# Nanobody edits against a YcfA family protein

The target was a YcfA family protein.

Target sequence: MSGLPVISGMQAIKAFSKAGWFPHRQVGSHVVLRKESSRVTLTVPKHKELKPGLLRKLIKASGLTVEEFEALLK

Starting nanobody (VHH), numbered sequentially: EVQLVESGGGLVQPGRSLTLSCAASGFISGIDYMGWYRQAPGKQRELVAAIGDGFTYYADSVKGRFTISRDNAKNSIYLQMNSLRPEDTALYYCAAISLLGGLTKYWGQGTQVTVSS

The two are predicted to dock like this:
């Protein structure tokens, strides 16, 4: 499907936070992330492995390239 | 468990400055972010500023006026609040956020900041 890494929701949340997407609140099993400079919110399931399509949508919504996102996973 | 102790609140005139402090103790190795929230009467609690590895965050309403900083040796964060306005009046809460095992937020008791003539 894609060259995206296989990661958990919590790993994604940590990576996005390094780009300024701050955990705002939790709704059920999902963590809502916000960035002050953006009207967009990211809603990330905190459970196990993210589906590649969802991760790709979240990365696109964040304004990061896949390469930039992968650099934040370290 | 993490314990948070805030200090530095008070009554000040518009245009003046205050520095809030928050000391963290207990199980701090699992904390990913610390920050300041505020809640004005009749309003929802809102994030004011946050600090973590490699980033700082400021709400639009405080950018250029407030500065968050961290002293790792004291496990403390500070909020320097300059050019205070009446609309900054609120109960300010220190918060610590852990992503370990899920999203967990720890709260202090709050410190009142009142900006009035």
């Amino acid at each position: 499907m894609s060259g995206l890494p296989v990661i958990s929701g919590m790993q994604a949340i940590k990576a996005f936070s390094k780009a300024g997407w701050f955990p705002h609140r939790q709704v059920g099993s999902h963590v809502v992330l916000r960035k002050e400079s953006s009207r967009v919110t990211l809603t990330v399931p905190k459970h196990k492995e993210l589906k590649p399509g969802l991760l790709r949508k979240l990365i696109k919504a964040s304004g990061l390239t896949v390469e930039e996102f992968e650099a934040l996973l370290k | 468990e993490v314990q948070l102790v805030e200090s530095g609140g008070g009554l000040v005139q518009p245009g003046r400055s205050l520095t809030l402090s928050c000391a963290a103790s207990g199980f701090i190795s699992g904390i990913d972010y610390m920050g300041w929230y505020r809640q004005a009467p009749g309003k929802q609690r809102e994030l004011v500023a946050a600090i973590g590895d490699g980033f700082t965050y400021y709400a639009d309403s405080v950018k250029g006026r407030f500065t968050i900083s961290r002293d790792n040796a004291k496990n403390s964060i500070y909020l320097q609040m300059n050019s205070l306005r009446p609309e900054d009046t609120a109960l300010y809460y220190c918060a610590a956020i852990s992503l370990l095992g899920g999203l967990t937020k720890y709260w202090g008791q709050g410190t009142q900041v009142t900006v009035s003539s």

All structures and binding outcomes here were predicted by computation, and none was measured in an experiment.

## 1. S29D

The starting nanobody served as the baseline, and its S29, in CDR1, had no stable contact with the target. With S29D, predicted affinity was essentially preserved. The aspartate found no partner either, which probably explains why the added charge mattered so little. The edit was not kept.

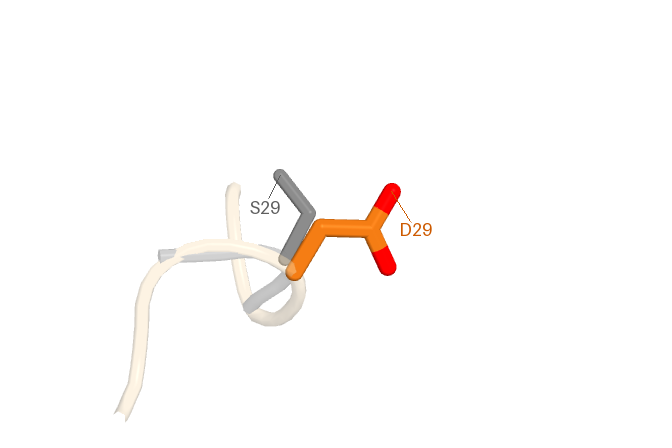
S29D, with the old binder laid onto the new pose, the old side chain gray and the new one orange; target residues, blue in close-ups, were too distant to draw. Here and below, any dashes link polar atoms that lie close in one sampled model; the text goes by what most predictions agree on, which may be fewer bonds.

## 2. A59N

The binder's A59, in CDR2, made no lasting target contact. The A59N mutant was predicted to bind about as tightly as the baseline. The asparagine only grazed target E36, apparently too lightly for its amide to contribute, and the baseline stood.

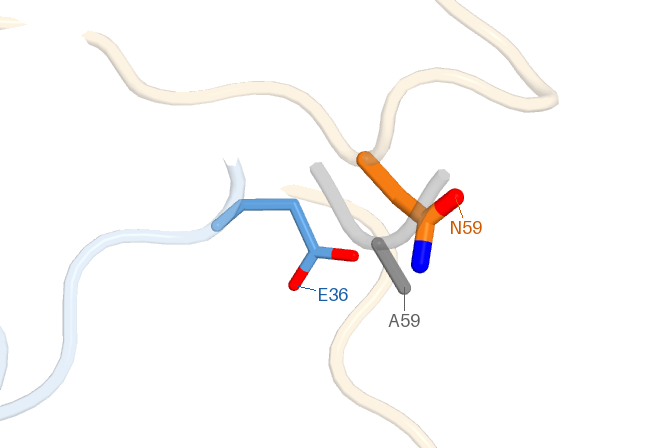
A59N beside target E36.

## 3. D32I/D53K

In the binder, D32 of CDR1 brushed target K14, while D53 of CDR2 had no steady partner. The computed effect of D32I/D53K was strongly unfavorable, and the pair was dropped. No reliable bound pose emerged. Removing two acids and adding a lysine may have been a poor match for the positive charge of target K14, but neither edit was tested alone.

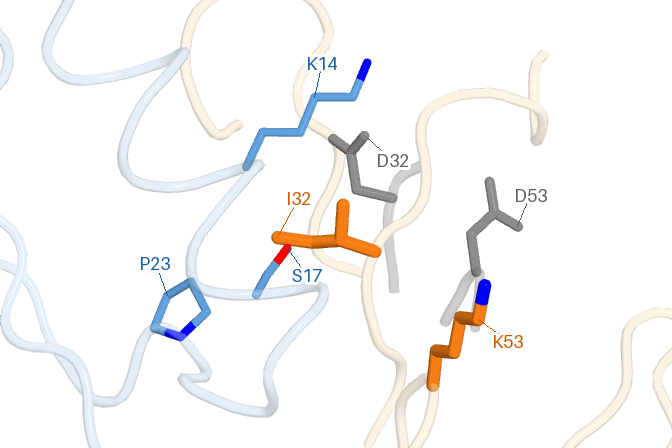
D32I/D53K with target K14, S17 and P23.

## 4. G54Y/F55M

In CDR2, G54 had no regular target contact and F55 lay against target S17 and F22. With G54Y/F55M, binding was expected to be comparable. The tyrosine reached target K18, the methionine met target G20 and F22, and binder Y57 picked up target K35. These gains may have offset the loss of the phenyl ring. Neither edit was kept.

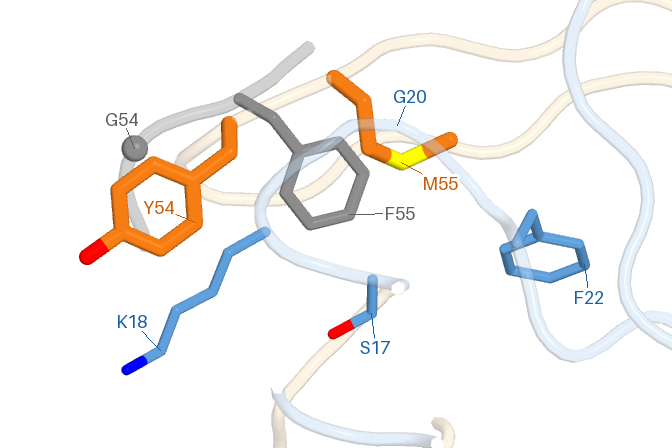
G54Y/F55M with target S17, K18, G20 and F22.

## 5. L99F

L99, in CDR3, rested on the target's helical residues M10, I13 and K14. With L99F, modelled affinity held about level, and the leucine stayed.

The phenylalanine kept those contacts and added target P23. The pose shifted, and binder D32 formed a salt bridge with target K14. However, binder Y33 lost its hydrogen bond to target S17 and its packing on P23, and binder L103 left target Q26. The larger side chain seems to have traded some contacts for others.

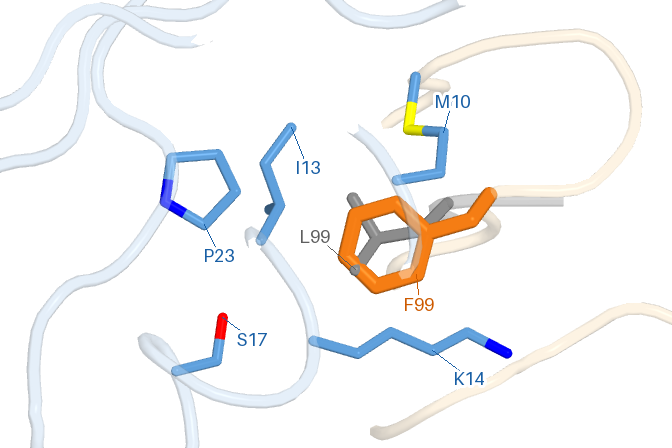
L99F with target M10, I13, K14, S17 and P23.

## 6. D32F

The binder's D32 made only glancing contact with target K14. The D32F mutant was predicted to bind far more tightly and became the baseline.

The ring packed against target M10, I13, K14, S17 and P23, probably covering nonpolar surface that suited a short, charged aspartate poorly. In the shifted pose, binder D53 gained a backbone hydrogen bond to target K14, and binder L99 and L103 reached target V31 and H24, respectively. Binder Y33 lost its hold on target S17 and P23.

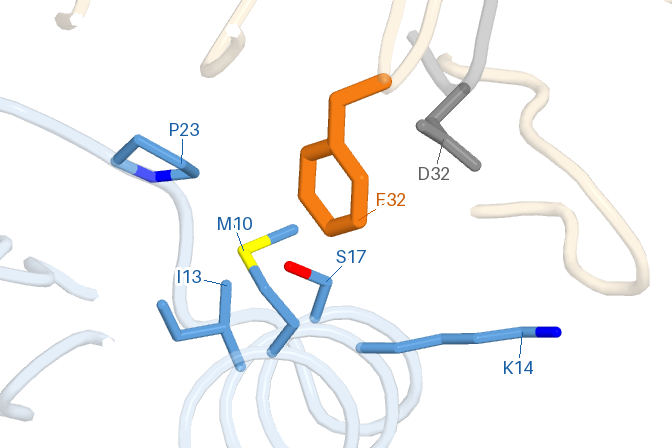
D32F with target M10, I13, K14, S17 and P23.

## 7. F32M/Y33D

The binder's F32 spanned the target helix and P23, and its neighbor Y33 leaned on target F22. F32M/Y33D was computed to be highly unfavorable for binding and was discarded. The mutant could not be placed on the target with confidence. Losing both CDR1 rings and putting a charge near target F22 were plausible causes, though their shares could not be separated.

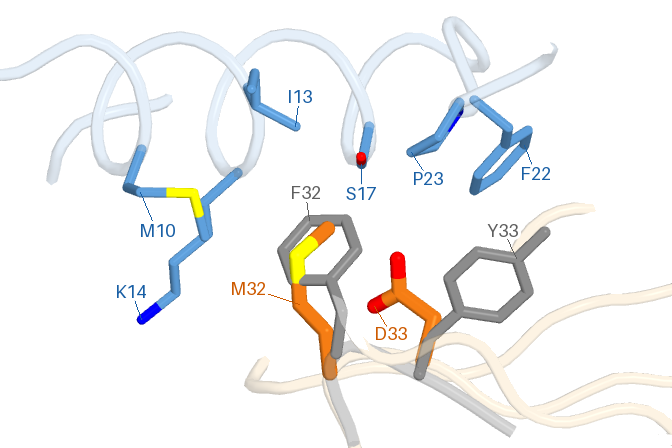
F32M/Y33D with target M10, I13, K14, S17, F22 and P23.

## 8. F32D/G102D

Binder F32 covered target M10, I13, K14, S17 and P23, while G102 in CDR3 skimmed target Q26 and K46. With F32D/G102D, binding was expected to be poorer, so the baseline stood.

The restored D32 formed a salt bridge with target K14, D102 hydrogen-bonded to target Q26, and binder Y33 regained target S17 and P23. These contacts apparently could not replace the ring's broad packing.

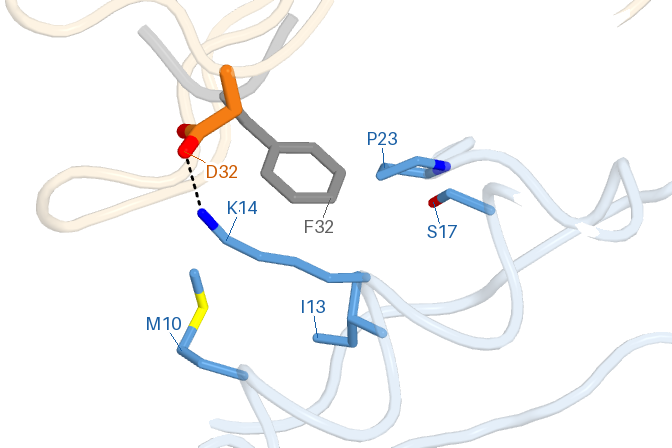
The F32D edit with target M10, I13, K14, S17 and P23.

## 9. F55P/K105R

Binder F55 lay against target K14, S17, K18 and F22, and K105 in CDR3 hydrogen-bonded to the backbone of target H24. With F55P/K105R, predicted affinity fell sharply, and the pair was rejected. No dependable pose was found. Proline may have distorted CDR2, or the bulkier arginine may have fitted poorly against the target strand.

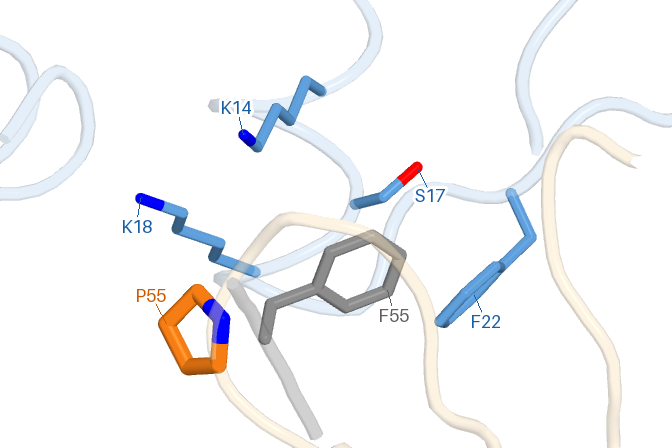
The F55P edit, with the mutant laid onto the earlier design's pose, beside target K14, S17, K18 and F22.

## 10. G102D

Binder G102 lightly touched target Q26 and K46. The G102D mutant was predicted to bind more tightly than the baseline and replaced it.

The aspartate itself only brushed target Q26, but binder G101 gained a backbone hydrogen bond to target K46, while binder L103 left target H24. Replacing a flexible glycine may have steadied the loop, with the negative charge suiting the nearby lysine. This also pointed to F32D as the cause of the loss in mutant 8.

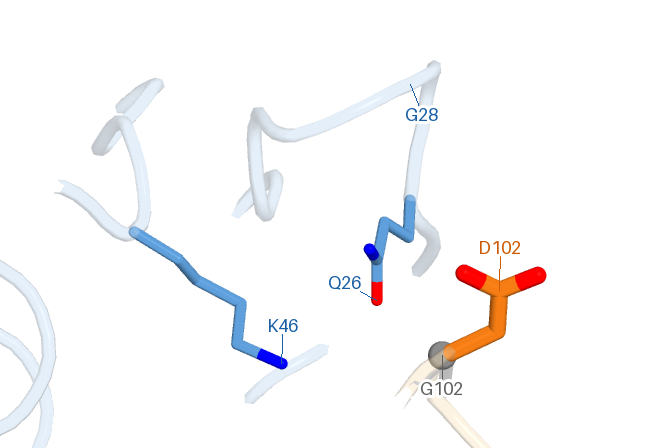
G102D with target Q26, G28 and K46.

## 11. F55A/Y57W

In CDR2, F55 contacted target K14, S17 and K18, and Y57 contacted target G20 and F22. The modelled effect of F55A/Y57W was unfavorable, and the pair was dropped.

The alanine retained only target K18, while the tryptophan added target E36. Binder Y33 gained a hydrogen bond to the backbone of target P23, but binder D53 lost its backbone bond to target K14. In this pairing, the gains apparently did not make up for a looser hold on the helix.

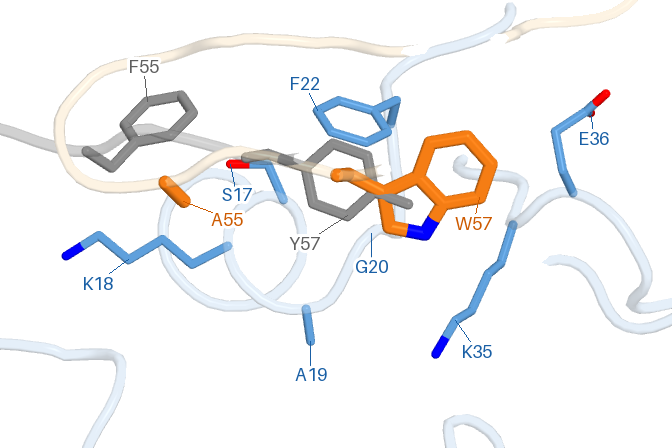
F55A/Y57W with target S17, K18, A19, G20, F22, K35 and E36.

## 12. Y33W

The binder's Y33 sat against target F22. With Y33W, binding was expected to be much poorer, and the baseline was unchanged.

The tryptophan still met target F22. Binder F55 lost contact with target K14, which formed a salt bridge with binder D53. These small changes did not explain so large a drop, though the bigger ring may have been hard to fit among its existing neighbors.

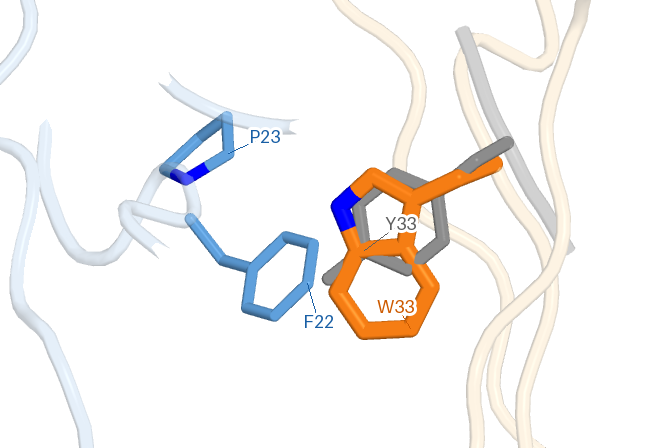
Y33W with target F22 and P23.

## 13. G54R/F55A

Binder G54 grazed target K18, and F55 rested on target K14, S17 and K18. With G54R/F55A, computed affinity declined, and neither edit was kept.

The pose shifted, and the alanine met target F22, which binder L47 no longer touched. Binder D53 also lost its backbone bond to target K14. The arginine lay against target K18, so repulsion between positive charges may have contributed.

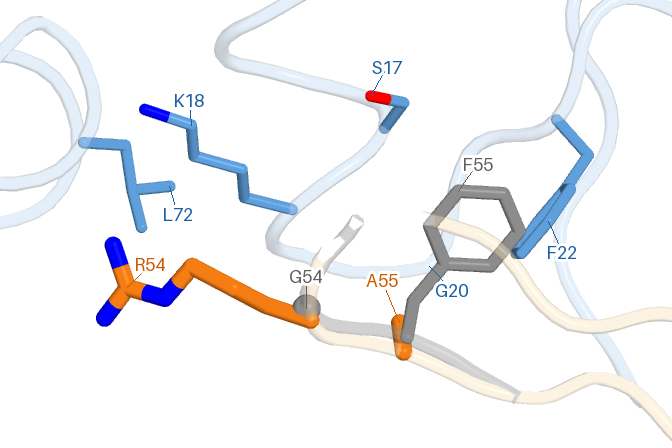
G54R/F55A, with the old binder laid onto the new pose, beside target S17, K18, G20, F22 and L72.

## 14. Y33W/F55A

Binder Y33 touched target F22, while binder F55 lay along target K14, S17 and K18. The Y33W/F55A mutant was predicted to bind more tightly, and both edits entered the baseline.

The tryptophan now hydrogen-bonded to target S17 and packed against F22 and P23. The alanine scarcely touched the target, and binder Y57 traded target G20 for R34, K35 and E36. Since Y33W alone had been very unfavorable, shrinking residue 55 probably gave the indole room to settle against the target.

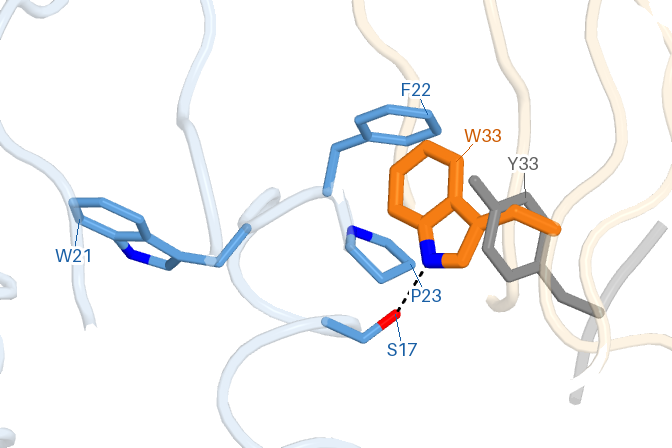
The Y33W edit with target S17, W21, F22 and P23.

## 15. L103W

L103, in CDR3, lay along target P23, R25 and Q26 and made a backbone hydrogen bond to that glutamine. The predicted effect of L103W was severely unfavorable, so the leucine stayed.

The tryptophan contacted target R25, Q26 and V31 but lost the backbone bond. Hydrogen bonds from binder L99 and G101 to target K46, and from binder D102 to target Q26, also disappeared. The bulky ring likely pushed CDR3 out of position.

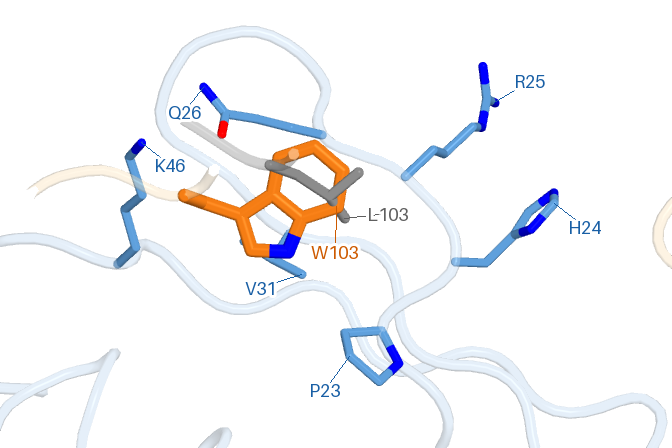
L103W with target P23, H24, R25, Q26, V31 and K46.

## 16. I97M/G101Y

In CDR3, I97 touched target F22 and G101 made a backbone hydrogen bond to target K46. With I97M/G101Y, binding was expected to be weaker, and the pair was set aside.

Both contacts survived, and binder D102 gained a salt bridge with target K46. However, binder L99 lost its backbone bond to that lysine, and binder F32 left target K14. These mixed changes did not single out either edit.

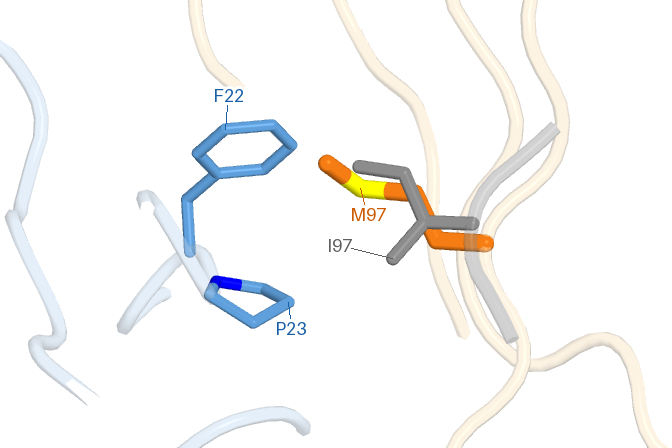
The I97M edit with target F22 and P23.

## 17. L99N

Binder L99 packed against target M10 and made a backbone hydrogen bond to target K46. With L99N, modelled affinity dropped steeply, and the edit was rejected.

The asparagine lost both contacts and lay against target K14 instead. A new salt bridge from binder D102 to target K46 did not compensate. A small polar amide was probably a poor partner for the nonpolar methionine.

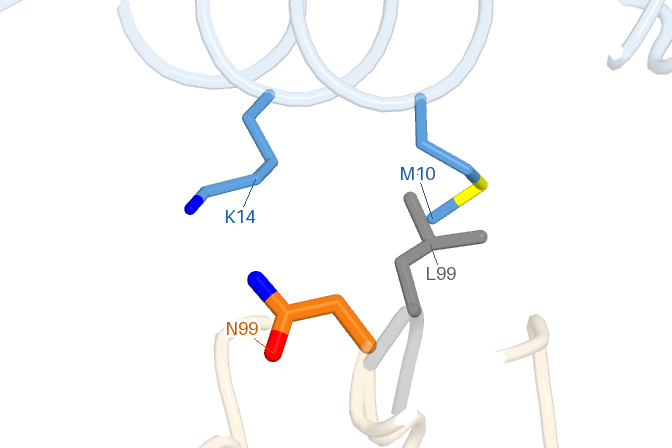
L99N, with the old binder laid onto the new pose, beside target M10 and K14.

## 18. D53G/D102G

Binder D53 only skimmed target K18, whereas binder D102 packed against and hydrogen-bonded to target Q26. The D53G/D102G mutant was predicted to bind less tightly than the baseline, and both aspartates stayed.

Binder G53 still grazed target K18, but G102 lost target Q26 and merely brushed M10. Binder F32 gave up target I13, K14 and P23 while gaining K18. Looser loops were a plausible cause, consistent with mutant 10, although D53G was not tested alone.

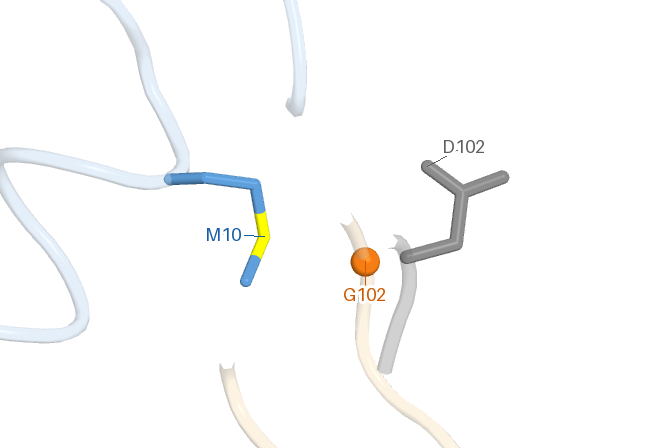
The D102G edit, with the old binder laid onto the new pose, beside target M10.

## 19. W33L/Y58A

Binder W33 hydrogen-bonded to target S17 and covered F22 and P23. Y58, in CDR2, lay against target E36 and made a backbone hydrogen bond to it. The computed effect of W33L/Y58A was strongly unfavorable, and the pair was dropped.

The leucine retained only target F22, and the alanine had no stable contact. Binder Y57 lost target R34 and K35, and binder K63 no longer packed against target E36. Weakening both patches probably caused the drop, with each edit's share unknown.

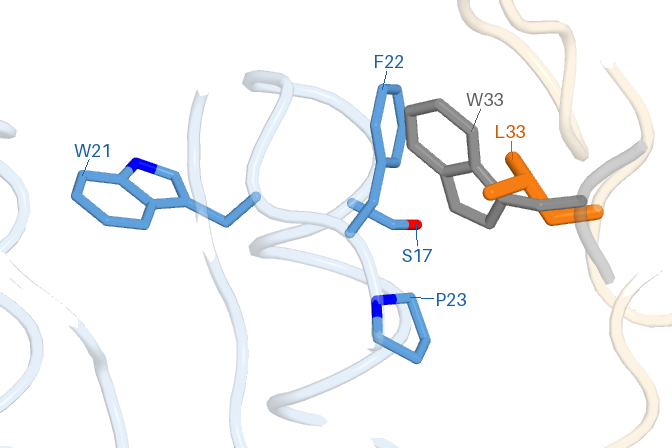
The W33L edit with target S17, W21, F22 and P23.

## The resulting design and what the predictions favored

The best design was mutant 14, carrying D32F/Y33W/F55A/G102D. It was predicted to bind far better than the starting nanobody, with a confidently modelled interface.

Final sequence: EVQLVESGGGLVQPGRSLTLSCAASGFISGIFWMGWYRQAPGKQRELVAAIGDGATYYADSVKGRFTISRDNAKNSIYLQMNSLRPEDTALYYCAAISLLGDLTKYWGQGTQVTVSS

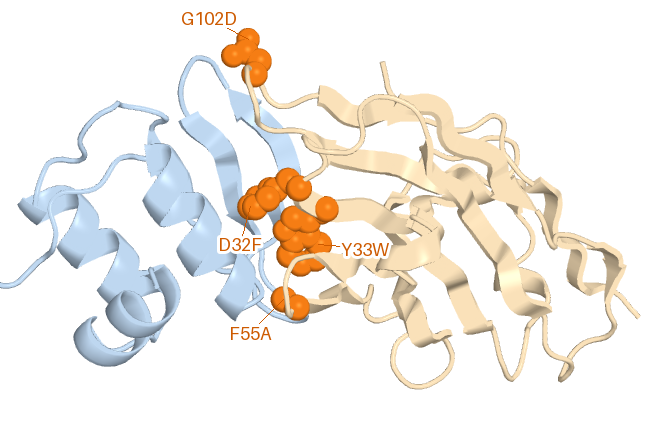
The whole final complex, with the target pale blue, the binder pale orange and the side chains that differ from the start as orange spheres.

The predictions favored aromatic rings in CDR1: phenylalanine at 32 over target I13, K14, S17 and P23, and tryptophan at 33 against target S17, F22 and P23. The tryptophan helped only together with alanine at 55. Binder L47, A50, Y57 and I97 completed the nonpolar packing around target F22.

In CDR3, they favored a hydrophobic residue at 99 against target M10, aspartate at 102 beside target Q26, and leucine at 103 along the target strand. Hydrogen bonds tied this loop to target H24, Q26 and K46. Elsewhere, binder Y57 and Y58 packed along target R34 to E36, while framework D60 and K63 hydrogen-bonded to target S37, the latter also forming a salt bridge with target E36.

The predictions disfavored a small polar residue at binder position 99, tryptophan at 103, and tryptophan at 33 with F55 still present. Less certainly, because the edits came in pairs, they also argued against removing the CDR1 rings, adding positive charge at 53 or 54 near the target's helical lysines, and placing proline at 55.